Designing a minibinder for a winged helix-turn-helix regulator

The target is a winged helix-turn-helix transcriptional regulator from Actinomycetes.

Target sequence: MSGRAVTVAQLLAAAEVFDLLSAPTRLHLVWSLAAGEQDVTTLAERTGVSIPAASQHLAKLKAAGIVTPRREGRRQLYRVTDQRTLAVVDGMLSSISPHGFPAP

Starting binder: MTSLEIVIEAIKDSGYVEALQDPEFLQRLYDKFKEDPGDEELEAMSLEDFLENAFELMKDDPDAIEAFVKEMLQ

Backbone model:
Amino acid sequence: MSGRAVTVAQLLAAAEVFDLLSAPTRLHLVWSLAAGEQDVTTLAERTGVSIPAASQHLAKLKAAGIVTPRREGRRQLYRVTDQRTLAVVDGMLSSISPHGFPAP
Amino acid sequence: MTSLEIVIEAIKDSGYVEALQDPEFLQRLYDKFKEDPGDEELEAMSLEDFLENAFELMKDDPDAIEAFVKEMLQ
Repeated sequence: MSGRAVTVAQLLAAAEVFDLLSAPTRLHLVWSLAAGEQDVTTLAERTGVSIPAASQHLAKLKAAGIVTPRREGRRQLYRVTDQRTLAVVDGMLSSISPHGFPAP
Repeated sequence: MTSLEIVIEAIKDSGYVEALQDPEFLQRLYDKFKEDPGDEELEAMSLEDFLENAFELMKDDPDAIEAFVKEMLQ
């Protein structure tokens, strides 16, 4: 960081994102959504939590502006809309493990 | 009207409404949400708060509601 200061507002905003991502399930949800839009049932299955638990985590991510739902018929499809958060999660997990997930 | 009551209204034609009134079903529901031990906030949440928050999104997702009820009946 070549001499550029950060503001308190920037630090607080970043800290809130990192607080949300400190939950392994929420981190896993963002990672899963990096591959494309998914409904809550698929996300629950992939992260190994109950559907209400996945819904609870998605509500927190939506409230923070990290994910956004869109309606598709009888279901909601979620996508990551905060590109800063996506970049952080993708960079961290891609670097830590060459294959973060089991292959099909 | 609470988010839970809204969900019950949405599924009353499905035949699962009576299960939501059954104390043993509600206990299995409570035990089920505790299966996410990596989230201390979720573990500390009361059943009522958990259901209210979870159903806030699910009330607009009929496929999620149906999948949730099937999961709980297993």

All structures and binding changes here are computed, not measured.

Do Lys32→His and Leu57→Val make a stronger binder or a weaker one? Neither; predicted binding is about the same, so the starting binder remains the working design. His32 rests against the target's Ser50 and Pro52, where lysine only brushed Ser50. Val57 keeps leucine's contacts with the target's Leu58, Ala59 and Tyr78 and adds Ser55, suggesting that a smaller hydrophobic residue can serve here.

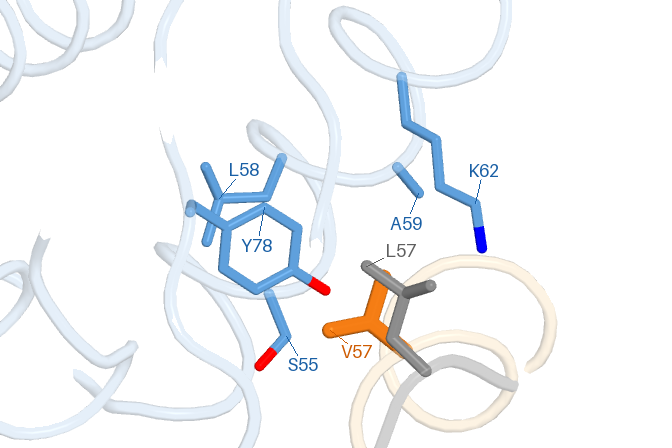
Leu57→Val near the target's Leu58, Ala59 and Tyr78, with the old side chain gray, the new one orange and target residues blue. In every panel, a dashed line is a polar contact in that particular model; only those that persist from model to model count as bonds in the text.

Do Asn53→Phe and Glu66→Asp improve recognition of the target? No, predicted recognition worsens sharply. The original residues only graze the target's Gln56 and Arg74, respectively, which hardly explains the loss, and the variant cannot be placed reliably.

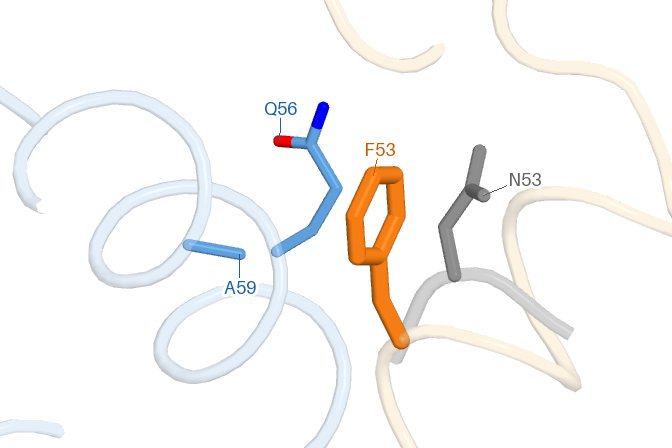
Asn53→Phe near the target's Gln56 and Ala59.

Suppose we introduce Ala54→Asn and Pro62→Asn. What happens to binding? It would probably weaken. Asn54 still touches the target's Pro52 but loses alanine's backbone hydrogen bond to Ser55. Asn62 keeps proline's contact with the target's Arg74 and adds a backbone hydrogen bond, yet the binder's Asp60 loses its own to the target's Arg71.

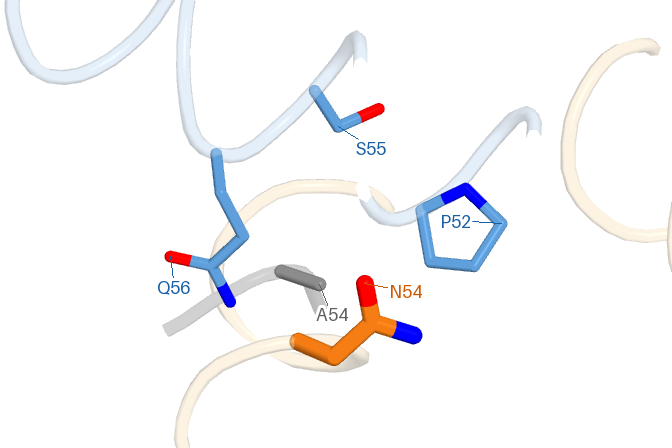
Ala54→Asn near the target's Pro52, Ser55 and Gln56.

What is the verdict on Glu41→Trp with Pro62→Lys? Strongly detrimental in the prediction, with no dependable binding position. Tryptophan cannot reproduce glutamate's salt bridge to the target's Lys60, and lysine puts a positive charge where proline met the target's Arg74. Either could be costly.

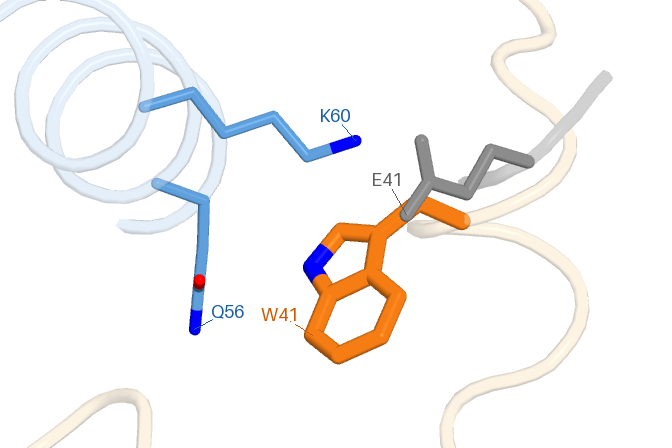
Glu41→Trp near the target's Gln56 and Lys60.

Is the variant with Asp36→Asn and Asn53→Arg stronger or weaker? Weaker, by prediction, and its placement is uncertain. Asp36 hydrogen-bonds to the target's Thr25 and His57, and a neutral amide may be a poorer partner for them. Arginine also brings bulk and charge where Asn53 skimmed the target's Gln56.

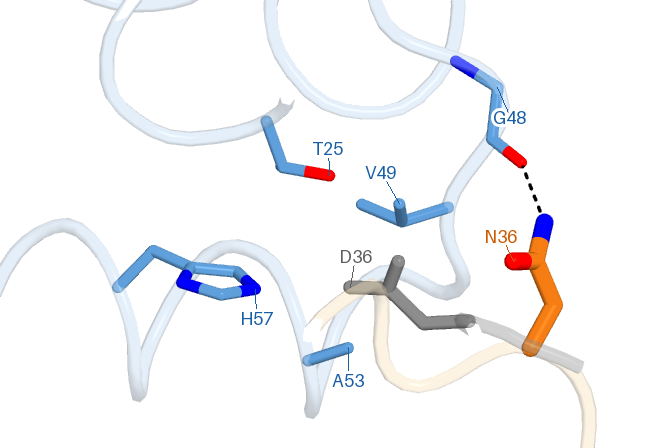
Asp36→Asn near the target's Thr25, Val49 and His57.

Is recognition improved by Leu42→Glu and Glu71→Arg? No, it is predicted to be much worse, and no convincing complex emerges. Leu42 lies against the target's Gln56, where a charged group may be hard to bury. The other substitution reverses a charge that only brushed the target's Ser50 and Ile51.

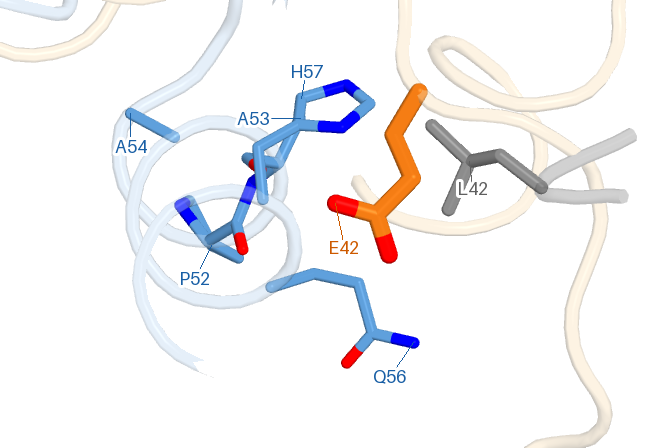
Leu42→Glu, overlaid on the earlier pose, near the target's Ala53, Gln56 and His57.

What if we make Ser3→Ala and Phe68→Thr? Binding would likely improve greatly, and this becomes the working design. Position 3 has no lasting target contact either way. Phe68 touched the target's Ile51 and Pro52, while threonine touches only Pro52. Elsewhere, the binder's Phe33, Asp36 and Leu42 gain contacts with the target's Gln56, Ala53 and Lys60, respectively. Removing the large ring may let the binder settle better, though neither substitution is tested alone.

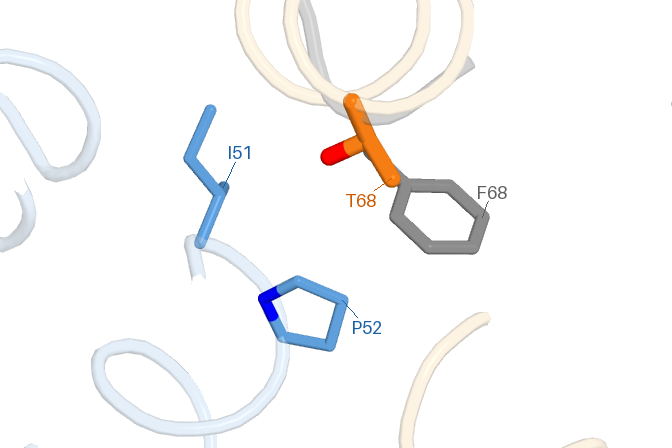
Phe68→Thr near the target's Ile51 and Pro52.

How should we judge Thr2→Ser with Phe33→Gln? Detrimental, according to the model. Neither residue at position 2 steadily reaches the target. Phe33 covered the target's Ala53 and Gln56, whereas glutamine merely skims Ser50, so this patch seems to favor a broad aromatic face.

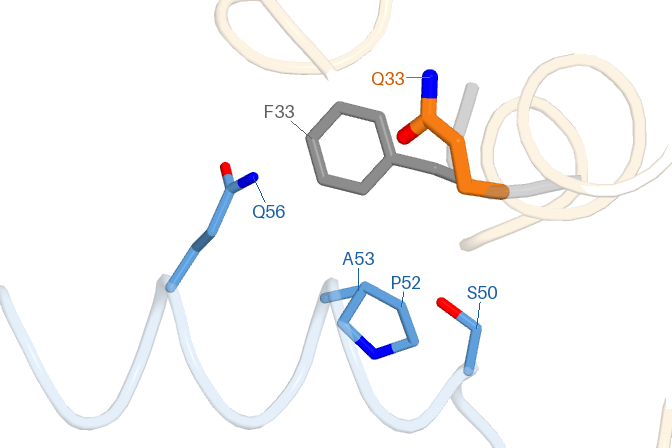
Phe33→Gln near the target's Ser50, Ala53 and Gln56.

Do Glu41→Arg and Met72→Ala give a stronger or a weaker binder? A far weaker one is predicted. Glu41 formed a salt bridge with the target's Lys60, while arginine, plausibly repelled, finds no steady partner. Position 72 stays off the interface, although shrinking it could affect the binder's fold.

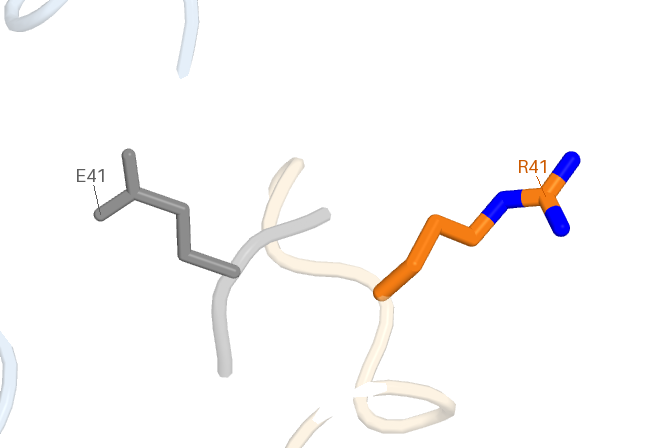
Glu41→Arg, with the old binder overlaid on the new pose and no target residue close enough to draw.

Do Leu29→Val and Ala54→Arg help recognition? No, computed recognition falls steeply, leaving the binding position unresolved. Leu29 and Ala54 lightly touch the target's Pro52 and Gln56, respectively. Since asparagine at binder position 54 also accompanied a loss, room there may be limited.

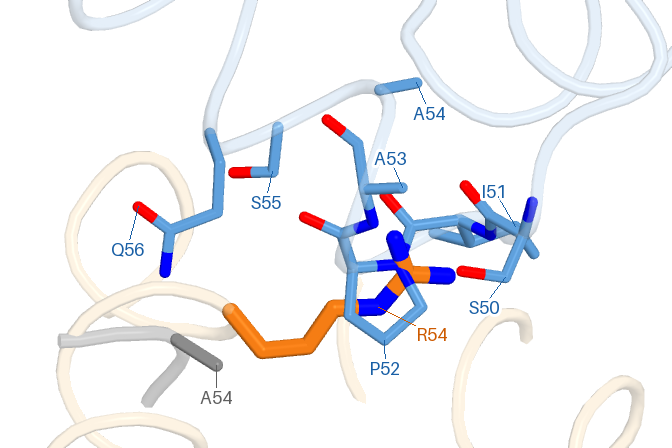
Ala54→Arg, overlaid on the earlier pose, near the target's Pro52, Ser55 and Gln56.

Suppose Phe33→Asp and Asp63→Glu go in. What then? Binding would probably weaken greatly. Asp33 still reaches the target's Ala53 but gives up Gln56, again pointing to the ring's value. Glu63 keeps the backbone hydrogen bond to the target's Arg74 and adds contact with Arg75, but loses aspartate's salt bridge to Arg74.

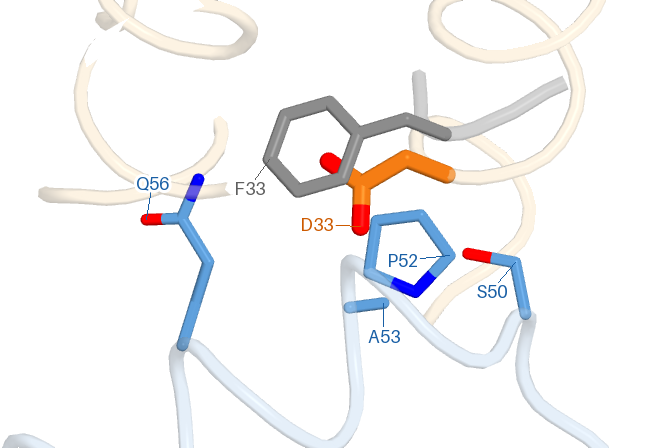
Phe33→Asp near the target's Ala53 and Gln56.

And the verdict on Phe33→Trp with Asp39→Tyr? Beneficial in the prediction, and both enter the working design. Tryptophan retains contact with the target's Ala53 and Gln56 and, having a ring NH that phenylalanine lacks, can also hydrogen-bond to Gln56. Tyr39 gives up aspartate's salt bridge to the target's Arg26 and has no steady contact. Meanwhile the binder's Glu41 leaves the target's Lys60 for Ala23 and the backbone of Thr25. The gain may come from the new ring, the rearranged loop or both.

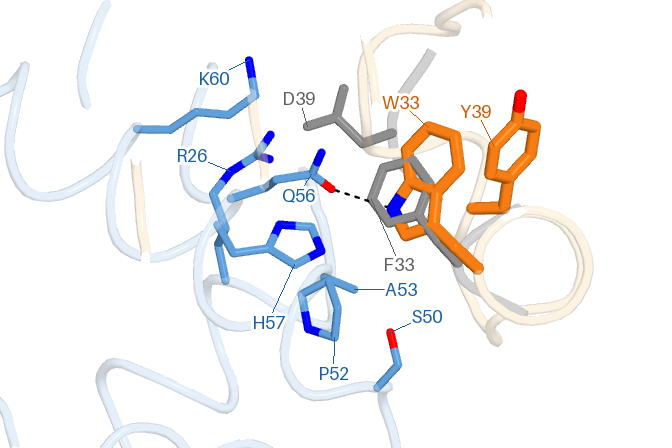
Phe33→Trp and Asp39→Tyr near the target's Arg26, Ala53 and Gln56.

Stronger or weaker with Glu66→Ile and Thr68→Ser? Weaker, the model says. Glu66 now forms a salt bridge with the target's Arg74, which isoleucine only grazes. Serine, lacking threonine's methyl group, touches the target's Ile51 instead of Pro52.

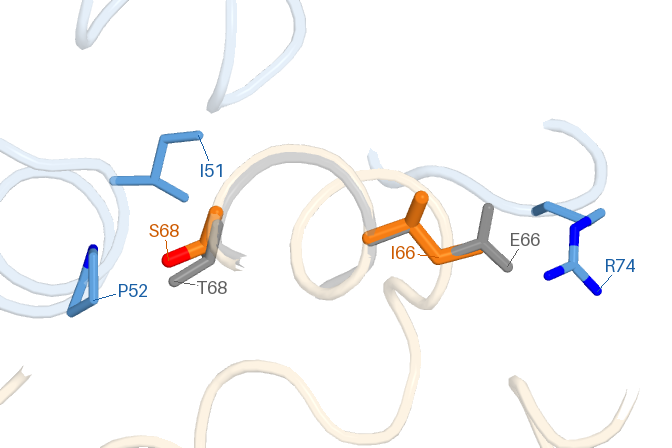
Glu66→Ile and Thr68→Ser near the target's Ile51, Pro52 and Arg74.

Does recognition improve with Tyr39→Asp and Leu42→Val? No, it is expected to worsen greatly, even though Asp39 forms salt bridges with the target's Arg26 and Lys60. Leu42 nestled against the target's Ala53, Gln56 and His57, and the shorter valine holds none of them. The binder's Glu41 also loses its hydrogen bonds to the target's Thr25. New salt bridges need not mean a better interface.

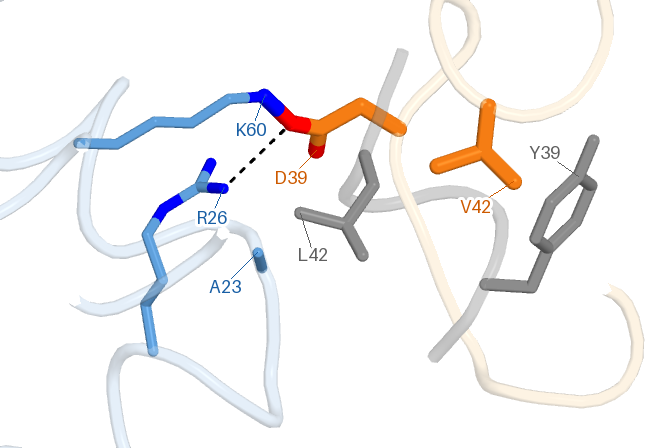
Tyr39→Asp and Leu42→Val, with the old binder overlaid on the new pose, near the target's Ala23, Arg26 and Lys60.

What would Glu41→Arg and Leu42→Val do to binding? They would probably weaken it severely. Glu41 touched the target's Ala23 and Pro24 and hydrogen-bonded to Thr25 and Arg26, whereas arginine just brushes Lys60. Val42 again loses all of leucine's contacts, so two neighboring anchors go at once.

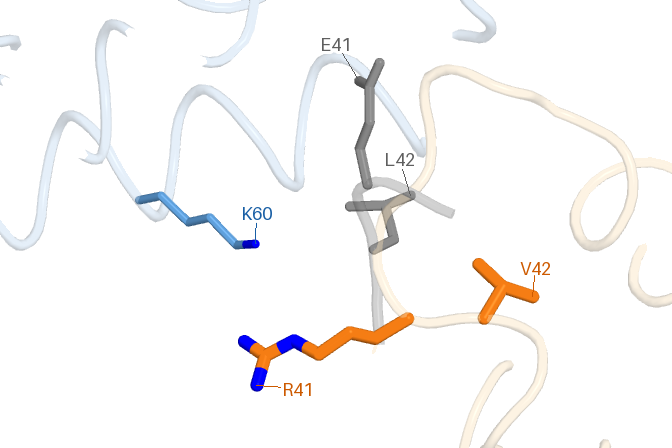
Glu41→Arg and Leu42→Val, with the old binder overlaid on the new pose, near the target's Lys60.

What is the verdict on Asp36→Leu with Tyr39→Asp? Predicted to be strongly detrimental. Asp36 touched the target's Val49 and hydrogen-bonded to Ser50, while leucine touches Ser50 without those bonds. Asp39 gains a hydrogen bond to the target's His57, but the binder's Glu41 again lets go of the target's Thr25. That happens in both rounds restoring Asp39, hinting that Tyr39 helps position the loop.

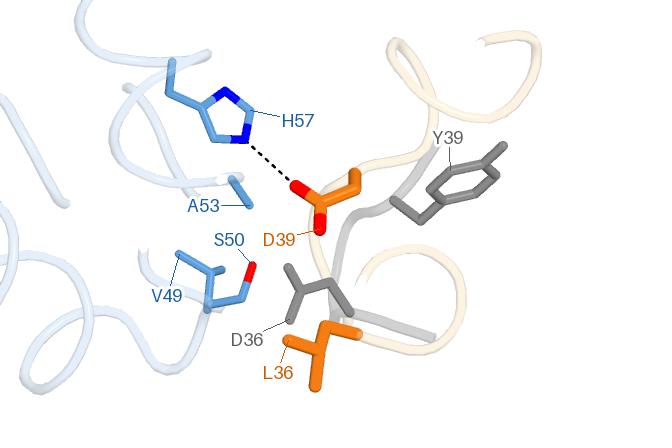
Asp36→Leu and Tyr39→Asp near the target's Val49, Ser50 and His57.

Do Leu42→Val and Asn53→Lys leave a stronger binder or a weaker one? A much weaker one, as modelled. Valine once more loses leucine's contacts, and lysine forfeits the hydrogen bond that Asn53 now makes to the target's Gln56. The binder's Trp33 also comes away from the target's Ala53 and Gln56. Val42 appears in three large losses, which implicates it, although it always has a companion substitution.

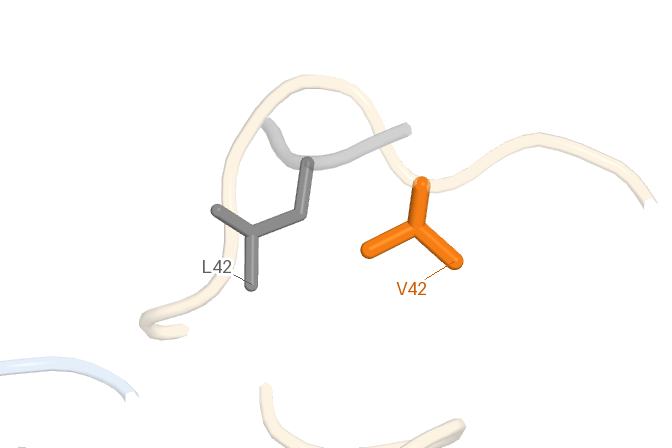
Leu42→Val, with the old binder overlaid on the new pose and no target residue close enough to draw.

Do Leu57→Arg and Glu71→Gln improve recognition? No, predicted recognition worsens. Leu57 lay against the target's Ser55, Gln56 and Ala59. Arginine keeps the first two and hydrogen-bonds to Ser55 and the Pro52 backbone, but leaves Ala59, and the binder's Asn53 and Asp60 lose hydrogen bonds. Binder position 71 only skims the target's Ile51 either way, so the arginine is the likelier cause.

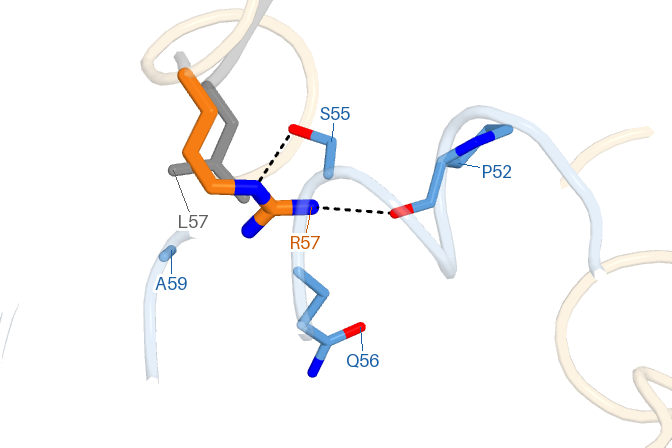
Leu57→Arg near the target's Pro52, Ser55, Gln56 and Ala59.

The best design overall carries Ser3→Ala, Phe33→Trp, Asp39→Tyr and Phe68→Thr. Its interface is modelled with confidence, and it is predicted to bind far better than the starting binder.

Final binder: MTALEIVIEAIKDSGYVEALQDPEFLQRLYDKWKEDPGYEELEAMSLEDFLENAFELMKDDPDAIEATVKEMLQ

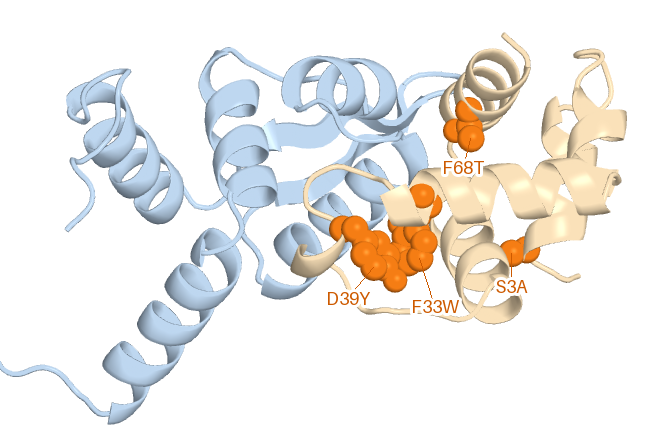
The final complex, with the target pale blue, the binder pale orange and the changed side chains as orange spheres.

So what does this target want? Every round pairs two substitutions, so preferences at single positions are inferences. Along the target's helix from Pro52 to Ala59, the predictions favor an aromatic at binder position 33, best of all tryptophan, with leucine at 42, a hydrogen-bonding asparagine at 53 and a hydrophobic residue at 57. The binder's Phe50, Met58 and small Thr68 gather around the target's Pro52.

On one flank, the predictions favor the binder's Asp36 and Glu41, hydrogen-bonded to the target's Ser50 and Thr25, with tyrosine at 39. On the other, they favor acidic partners for the target's arginines: the binder's Asp60 pairs with Arg71, and its Asp63 and Glu66 with Arg74, while its Asp61 and Pro62 lie along the target's Arg74 to Gln76.

They disfavor small or flexible polar residues at binder position 33, shortening or charging 42, enlarging 54, and positive charges at 41, 53 or 57. Above all, they disfavor gaining a new polar contact at the cost of those the binder already makes.